# Fitting a minibinder to PhoB, mutation by mutation

A tyrosine stands out from a helix of PhoB, the bacterial phosphate regulon transcriptional regulator. Leucines and arginines surround it, and a proline-bearing loop runs nearby.

Target sequence: MTSDAPPPLRRALVVDDEEALARLVAGYLVRDGFETHLAFDGPAGVEAARRVDPDVIVLDLGLPTLDGIEVCRQVRTFSDCYIVMLTARADEVDTLIGLSVGADDYMTKPFSPRELVARIGVLLRRPRRPTSARSQAVVPLTFGSLEIALEGREVHVDGREAPLTRTEFDILAALAARPQAALSRRALIDAVWGQSWVGDEHLVDVHVLHLRQKLGDTAAEQRFVRTIRGVGYRMGTGS

Starting binder: GITLNDMREILKEMIEEEDNPSVKQIIQRFFDFVSDAIEYEKELGDYDEDDGLFSDEDLEGLKEYMYRFIEKAKKEQQ

The predicted pose of the binder on its target:
Amino acid sequence: MTSDAPPPLRRALVVDDEEALARLVAGYLVRDGFETHLAFDGPAGVEAARRVDPDVIVLDLGLPTLDGIEVCRQVRTFSDCYIVMLTARADEVDTLIGLSVGADDYMTKPFSPRELVARIGVLLRRPRRPTSARSQAVVPLTFGSLEIALEGREVHVDGREAPLTRTEFDILAALAARPQAALSRRALIDAVWGQSWVGDEHLVDVHVLHLRQKLGDTAAEQRFVRTIRGVGYRMGTGS
Amino acid sequence: GITLNDMREILKEMIEEEDNPSVKQIIQRFFDFVSDAIEYEKELGDYDEDDGLFSDEDLEGLKEYMYRFIEKAKKEQQ
């Protein structure tokens, strides 16, 4: 009986063929309380992601052998961990968004170590949760066949669980919390990535695309997530 | 070995010598990166200018990385 075991450390994987940069990033993550792991090419990154099951991956785009786009795609077949992709050029972010690559965030090199650690902290921050025994009677939010259990972070459509990433869930939750409001991309960024986040706000569109797919919605039907042209996104009625 | 403070001073001199605005901006971003790293180490509460968080080998590698990145940017501006 081990009732007093400490919680496991959060695990980070840094995948970058620039070994000095990878070690620098890992060093700052260790100081922020992470257990860190390193990989210096794409195949090693995918293998480490599978073995370690990290909470976050800092993933370089320009890896030898298997580039960061393909690493991200392969990891997404088995993991919903946070992925922050590093790119050498700001205009590459638009391309990555257009390719619907499944990273949660993108940063341009050179980047601030403080900013990277802060972004990871915001992404990994959990909403306050009641302890299990004392906060049981929470009614899910309902929009047609869609049910959202905010405290359990569970989503069901037609009674079947939809396996959302943490970022996809947080977007859905933000919309569902204010179902009569259209939220701009900036408002969704503030709610999910934080008010100090700076970057291409069309990052939201990638996650909305994947969210719709997982809910069985489409851009044409917009049953659960509606596009409000010129404004942003709004919760749909479920019809 | 080279320190983060050494790198910051080198980058400061490179900014002053660089005439190309696009390249100067990239050097400035590295200067900001190194400056943020120095300040972050101070916030962690055990910063020693001579005994930073990283080995001499790590810092030399970071220096080499910065030079390669800046040289690539110069070629792209020709």
């Amino acid at each position: 009986m081990t009732s007093d075991a400490p919680p496991p450390l959060r695990r980070a994987l840094v995948v970058d063929d620039e070994e000095a940069l990878a070690r620098l990033v890992a060093g700052y993550l260790v100081r922020d309380g992470f257990e860190t792991h390193l990989a210096f090419d794409g195949p090693a990154g995918v293998e480490a992601a599978r073995r370690v099951d990290p909470d976050v991956i800092v993933l370089d785009l320009g890896l030898p052998t298997l580039d960061g786009i393909e690493v991200c795609r392969q990891v997404r077949t088995f993991s919903d961990c946070y992925i922050v992709m590093l790119t050498a050029r700001a205009d590459e972010v638009d391309t990555l968004i257009g390719l619907s690559v499944g990273a949660d965030d993108y940063m341009t090199k050179p980047f601030s170590p403080r900013e990277l650690v802060a972004r990871i902290g915001v992404l990994l921050r959990r909403p306050r949760r009641p302890t299990s025994a004392r906060s049981q009677a929470v009614v899910p939010l309902t929009f047609g066949s869609l049910e959202i259990a905010l405290e359990g972070r569970e989503v069901h459509v037609d009674g079947r669980e939809a396996p959302l990433t943490r970022t996809e869930f947080d977007i859905l939750a933000a919309l569902a919390a204010r179902p009569q409001a259209a939220l701009s991309r900036r408002a969704l960024i503030d709610a999910v990535w934080g008010q100090s986040w700076v970057g291409d706000e069309h990052l939201v569109d990638v996650h909305v695309l994947h969210l719709r797919q997982k809910l069985g919605d489409t851009a044409a039907e917009q049953r659960f997530v509606r596009t409000i042209r010129g404004v942003g996104y709004r919760m749909g009625t479920g019809s | 070995g080279i320190t983060l403070n050494d790198m910051r001073e080198i980058l400061k001199e490179m900014i002053e010598e660089e005439d190309n605005p696009s390249v100067k901006q990239i050097i400035q971003r590295f200067f900001d990166f190194v400056s943020d790293a120095i300040e972050y180490e101070k916030e962690l509460g055990d910063y020693d200018e001579d005994d930073g968080l990283f080995s001499d080998e790590d810092l030399e590698g970071l220096k080499e990385y910065m030079y390669r990145f800046i040289e690539k940017a110069k070629k792209e501006q020709q």

The 78-residue minibinder meets this site with its second and third helices and the loop between them. All structures and outcomes here are computed, so even plausible effects on binding remain predictions. Each round mutates the binder's parent sequence, the best design so far.

## Round 1: F54W/L62I

What happens with a larger ring in the loop and an isoleucine in helix 3?

Prediction: F54W/L62I ranks higher and becomes the parent sequence. W54 keeps phenylalanine's packing against target L24 and Y28. Where L62 touched only target L24, I62 also reaches A20 and L21. Fuller coverage of this hydrophobic patch may help, though neither mutation is tested alone.

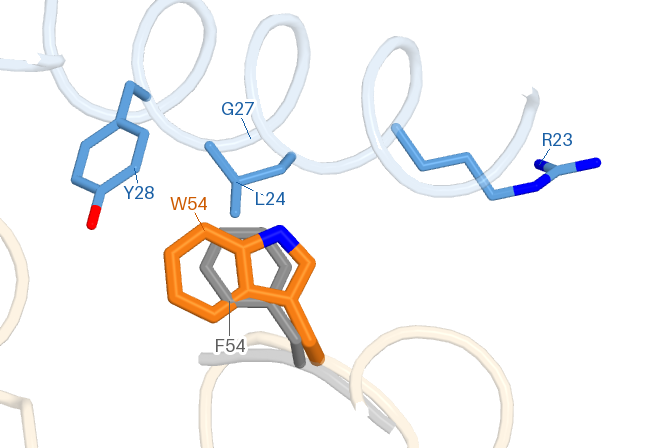
F54W beside target R23, L24, G27 and Y28, with the old side chain gray, the new one orange and target residues blue. The close-ups each come from a single predicted structure, whose polar contacts are dashed; only those that persist from model to model count as bonds in the text.

## Round 2: D36N/L44D/Y65K

How does the interface take a rearrangement of charges?

Prediction: D36N/L44D/Y65K scores far below the parent sequence, with no reliable pose. In helix 2, D36 hydrogen-bonded to target S112 and paired with R114, while L44 lay against target R31. Y65, in helix 3, covered target E18 and L21. Losing a salt bridge or replacing packing groups with charges could each be costly.

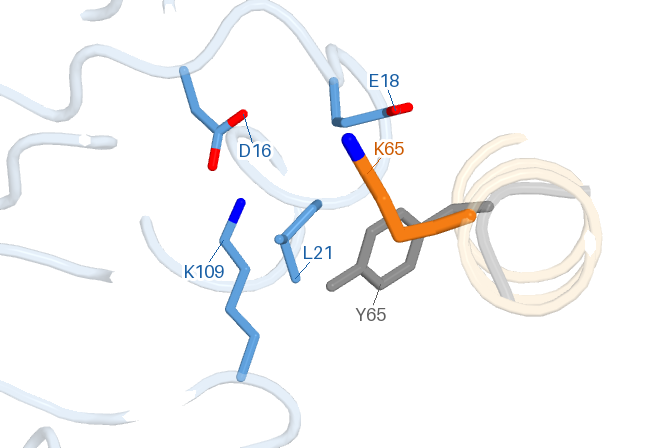
Y65K, laid onto the earlier pose, near target E18, L21 and K109.

## Round 3: R29W/G61T

Is there room for tryptophan in helix 2 and threonine in helix 3?

Prediction: R29W/G61T ranks far worse, and its placement is uncertain. R29 rested on target P110, and G61 only grazed target A20. Either larger side chain might crowd the interface.

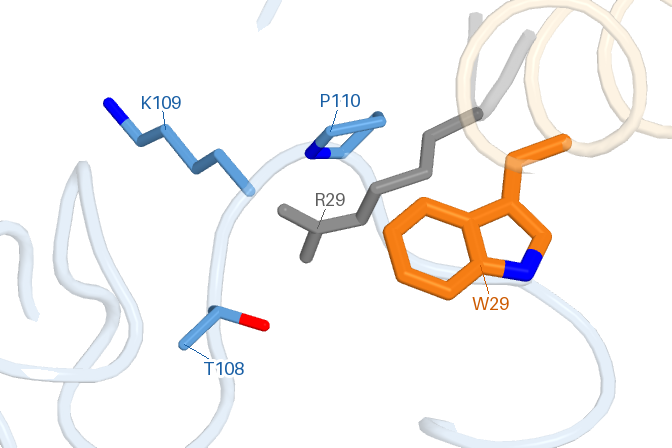
R29W beside target T108, K109 and P110.

## Round 4: F33M/Y40F/W54Y

What if three aromatic contacts change together?

Prediction: F33M/Y40F/W54Y is far inferior by the score and finds no convincing pose. F33 nestled against target L24, F111 and P113, Y40 against Y28 and R114, and W54 against L24 and Y28. All three replacements are smaller, but this round cannot separate their effects.

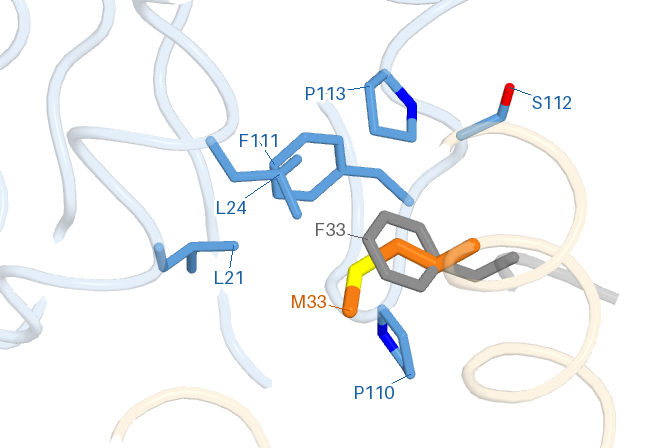
F33M among target L21, L24, F111 and P113.

## Round 5: Y40F

What does removing just this helix 2 hydroxyl do?

Prediction: Y40F is expected to enhance affinity and is carried forward. The ring stays on target Y28 but trades R114 for G27 and R31. Binder D36 switches its hydrogen bond from target S112 to Y28, while binder E41 loses its bond to Y28 and D46 its salt bridge to R31. A wholly nonpolar ring apparently sits well enough to outweigh those losses.

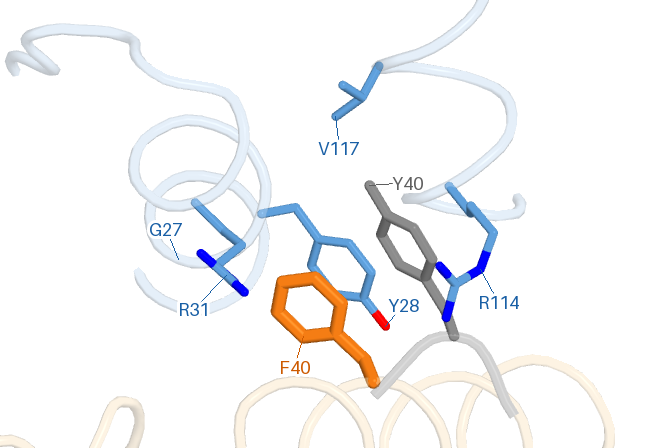
Y40F beside target G27, Y28, R31 and R114.

## Round 6: E43R/F69Y

How does a charge reversal in helix 2 fare alongside a new hydroxyl in helix 3?

Prediction: E43R/F69Y ranks far lower, leaving the docking unresolved. E43 formed a salt bridge with target R114, which arginine would tend to repel. F69 lay against target A88, K109 and P110, where a hydroxyl might lack a partner.

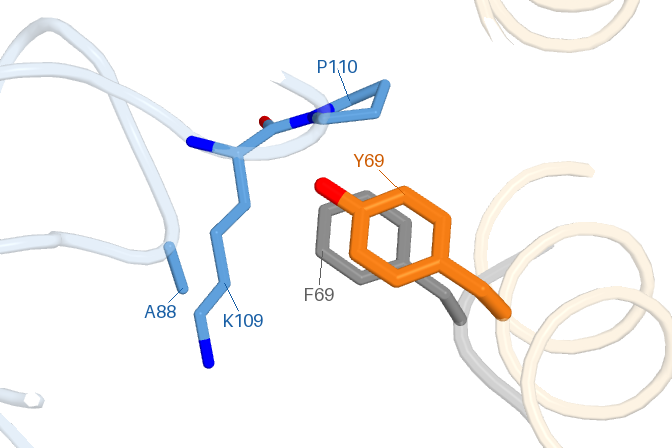
F69Y near target A88, K109 and P110.

## Round 7: F33M/L44Y

What if helix 2 gives up one ring and gains another?

Prediction: F33M/L44Y scores above the parent sequence and replaces it. M33 retains target L24 and P113 but releases L21. Y44 takes over leucine's contact with target R31, plausibly offering the arginine a broader face. Binder W54 also gains a hydrogen bond to the backbone of target R23.

With F33M and Y40F now both accepted, W54Y becomes the main suspect in round 4.

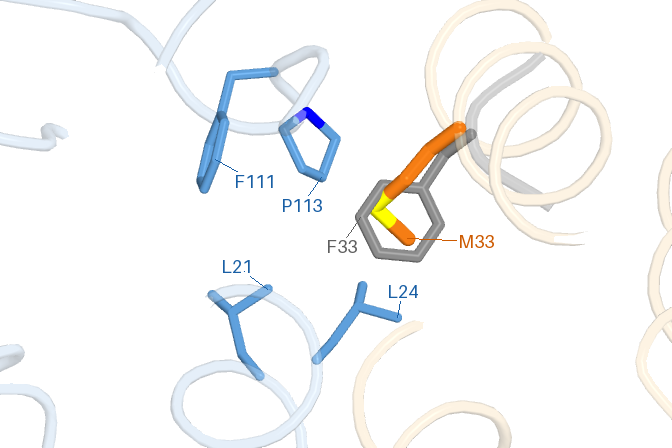
F33M with target L21, L24, F111 and P113.

## Round 8: I26E/L53V

Can helix 2 take another acid while the loop takes a shorter side chain?

Prediction: I26E/L53V ranks far worse. I26 touched target P110, whereas E26 has no lasting contact. V53 keeps leucine's contact with target R31 and adds G27, but binder F69 slips off target A88 and K109. New hydrogen bonds to the target backbone do not seem to repay the lost packing.

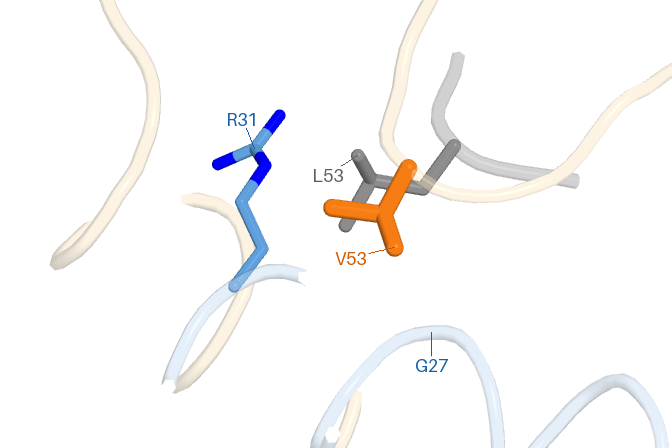
L53V beside target G27 and R31.

## Round 9: F40W/R68Y

What comes of large aromatics at positions 40 and 68?

Prediction: F40W/R68Y scores far lower, and no dependable complex emerges. F40 fitted against target Y28 and R31, where tryptophan may be too bulky. In helix 3, R68 made a salt bridge with target E18 that tyrosine cannot reproduce.

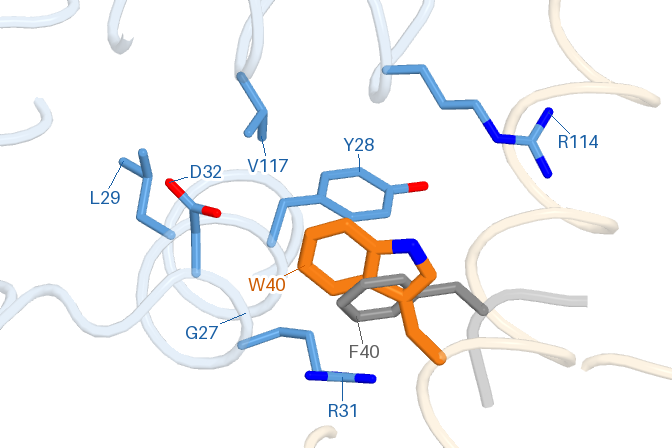
F40W near target G27, Y28, R31 and R114.

## Round 10: F40V/E43R

How about a small residue at 40 with a positive charge at 43?

Prediction: F40V/E43R is expected to reduce affinity. V40 still touches target Y28 and R31, though with less surface than phenylalanine. R43 forfeits the salt bridge to target R114 and sits near the like-charged R31. Both designs carrying E43R fare worse, consistent with repulsion, although it never appears alone.

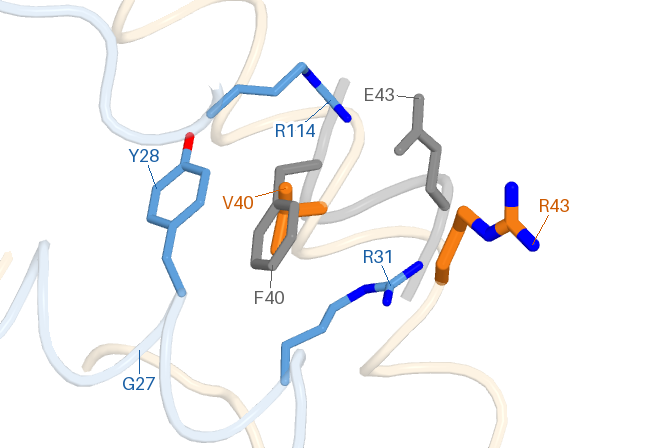
F40V/E43R facing target Y28, R31 and R114.

## Round 11: F30N/R68Y

What if a ring leaves helix 2 and another enters helix 3?

Prediction: F30N/R68Y is far inferior by the score, without a trustworthy pose. F30 covered target P110, a nonpolar surface ill suited to asparagine. R68Y again removes the charge facing target E18, a possible cause shared with round 9.

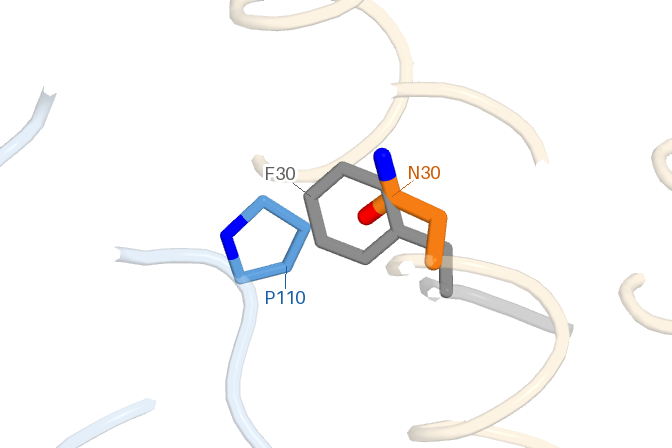
F30N next to target P110.

## Round 12: D36E

Does the length of this acid matter?

Prediction: D36E ranks about level, so the parent sequence stays. D36 hydrogen-bonded to target Y28 and formed a salt bridge with R114. E36 instead bonds to target S112 and the R114 backbone, apparently an even trade.

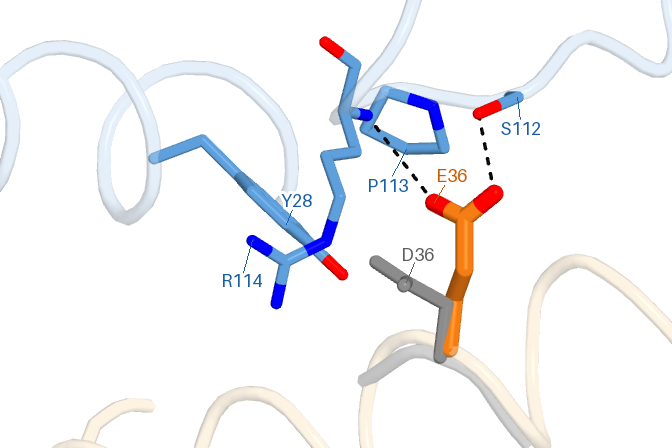
D36E among target Y28, S112, P113 and R114.

## Round 13: R29Y/E43L/L53F

What happens when two charges go and the loop gains a ring?

Prediction: R29Y/E43L/L53F ranks far lower. R29 touched target P110 and bonded to its backbone; Y29 spreads across P110, F111 and S112, bonding to the backbone of the latter two. F53 keeps the contact with target R31. L43, however, loses the salt bridge to target R114, and binder I26 and F69 lose some packing. Those losses may outweigh the tyrosine's wider reach.

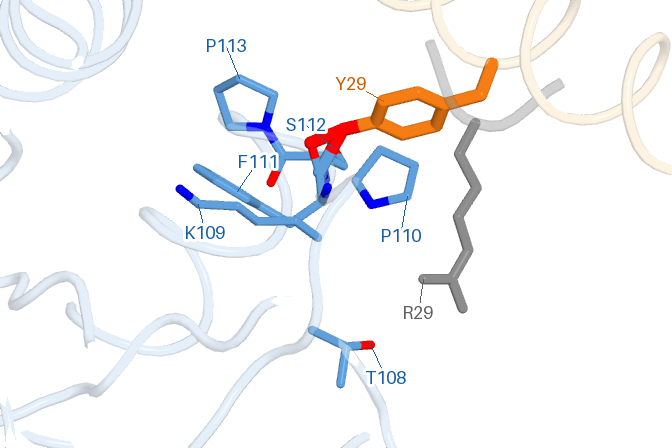
R29Y along target P110, F111 and S112.

## Round 14: L4F/F30W/A37V

How do three larger hydrophobic side chains fit?

Prediction: L4F/F30W/A37V is superior by the score and becomes the parent sequence. In helix 1, F4 reaches target L24, which leucine did not steadily touch. V37 preserves alanine's backbone hydrogen bond to target Y28 and adds packing on L24 and Y28. W30 stays on target P110, while binder M33 moves from L24 toward P110 and F111. Together, the mutations seem to fill the interface more completely.

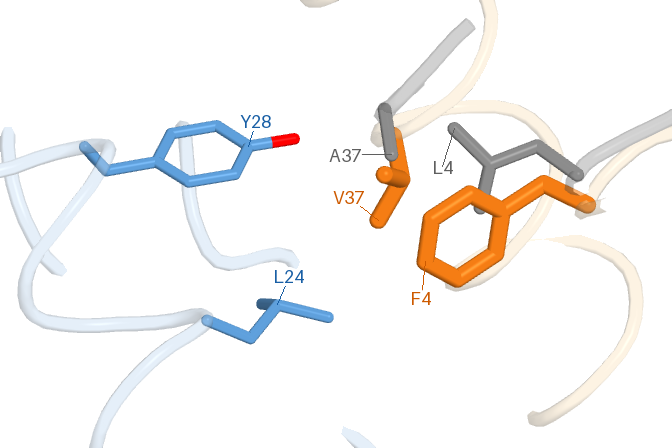
A37V and L4F around target L24 and Y28.

## Round 15: D36E/G52A

What does the longer acid do when paired with alanine in the loop?

Prediction: D36E/G52A scores far below the parent sequence. The pose shifts, and E36 keeps only target S112, giving up aspartate's links to Y28, P113 and R114. Neither G52 nor A52 steadily touches the target. Since D36E was neutral earlier, alanine may strain the loop, though the updated interface could also be less tolerant of glutamate.

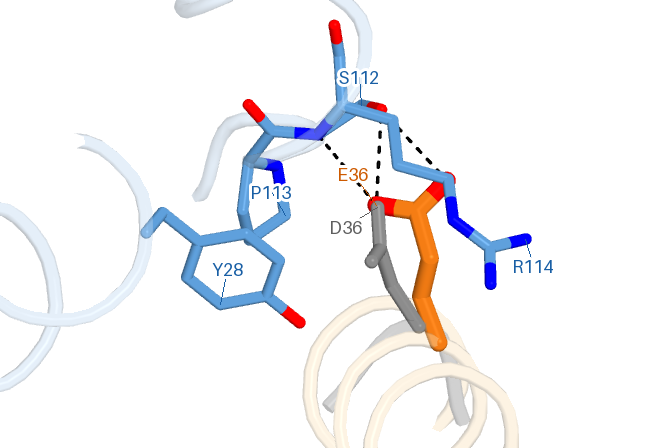
D36E near target Y28, S112, P113 and R114.

## Round 16: D19K/S22K/Q77N

Do mutations away from the interface register?

Prediction: D19K/S22K/Q77N scores about the same and is not kept. These positions, in a loop, helix 2 and helix 3 respectively, make no persistent target contact before or after.

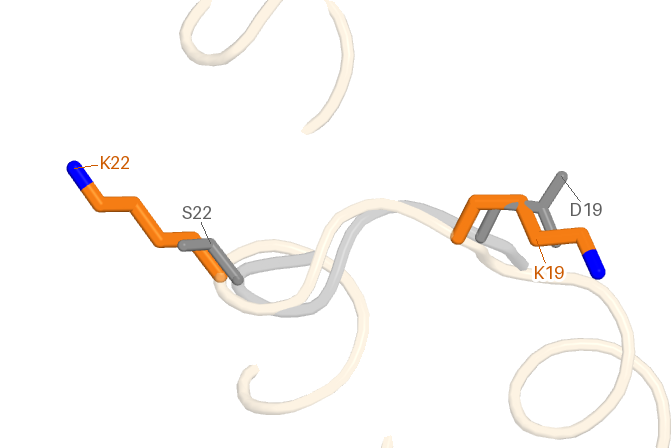
D19K and S22K, with no target residue close enough to draw.

## What PhoB wants from a binder

The best design comes from round 14 and carries L4F/F30W/F33M/A37V/Y40F/L44Y/F54W/L62I. It ranks far above the start, with a confidently predicted interface.

Final binder: GITFNDMREILKEMIEEEDNPSVKQIIQRWFDMVSDVIEFEKEYGDYDEDDGLWSDEDLEGIKEYMYRFIEKAKKEQQ

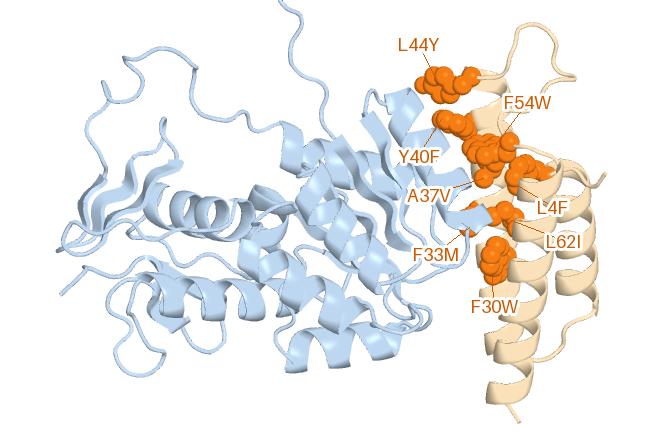
The final complex, with the target pale blue, the binder pale orange and side chains that differ from the start as orange spheres.

The predictions favor close hydrophobic packing around target L24 and Y28, supplied by binder F4, V37, W54 and I62. They favor phenylalanine over tyrosine at binder position 40, against target Y28 and R31, with Y44 also resting on R31. Target P110 takes a cover of binder W30, M33 and F69, while binder R29 bonds to the nearby backbone.

Around that core, the favored charges are complementary: binder D36 and E43 face target R114, D58 faces R23, and R68 faces E18.

The predictions argue against removing salt bridges, placing a positive charge at binder position 43, putting polar groups at 26 or 30 against target P110, or replacing the loop's W54 or G52. These warnings come from combined mutations, so the blame on any one position remains an inference.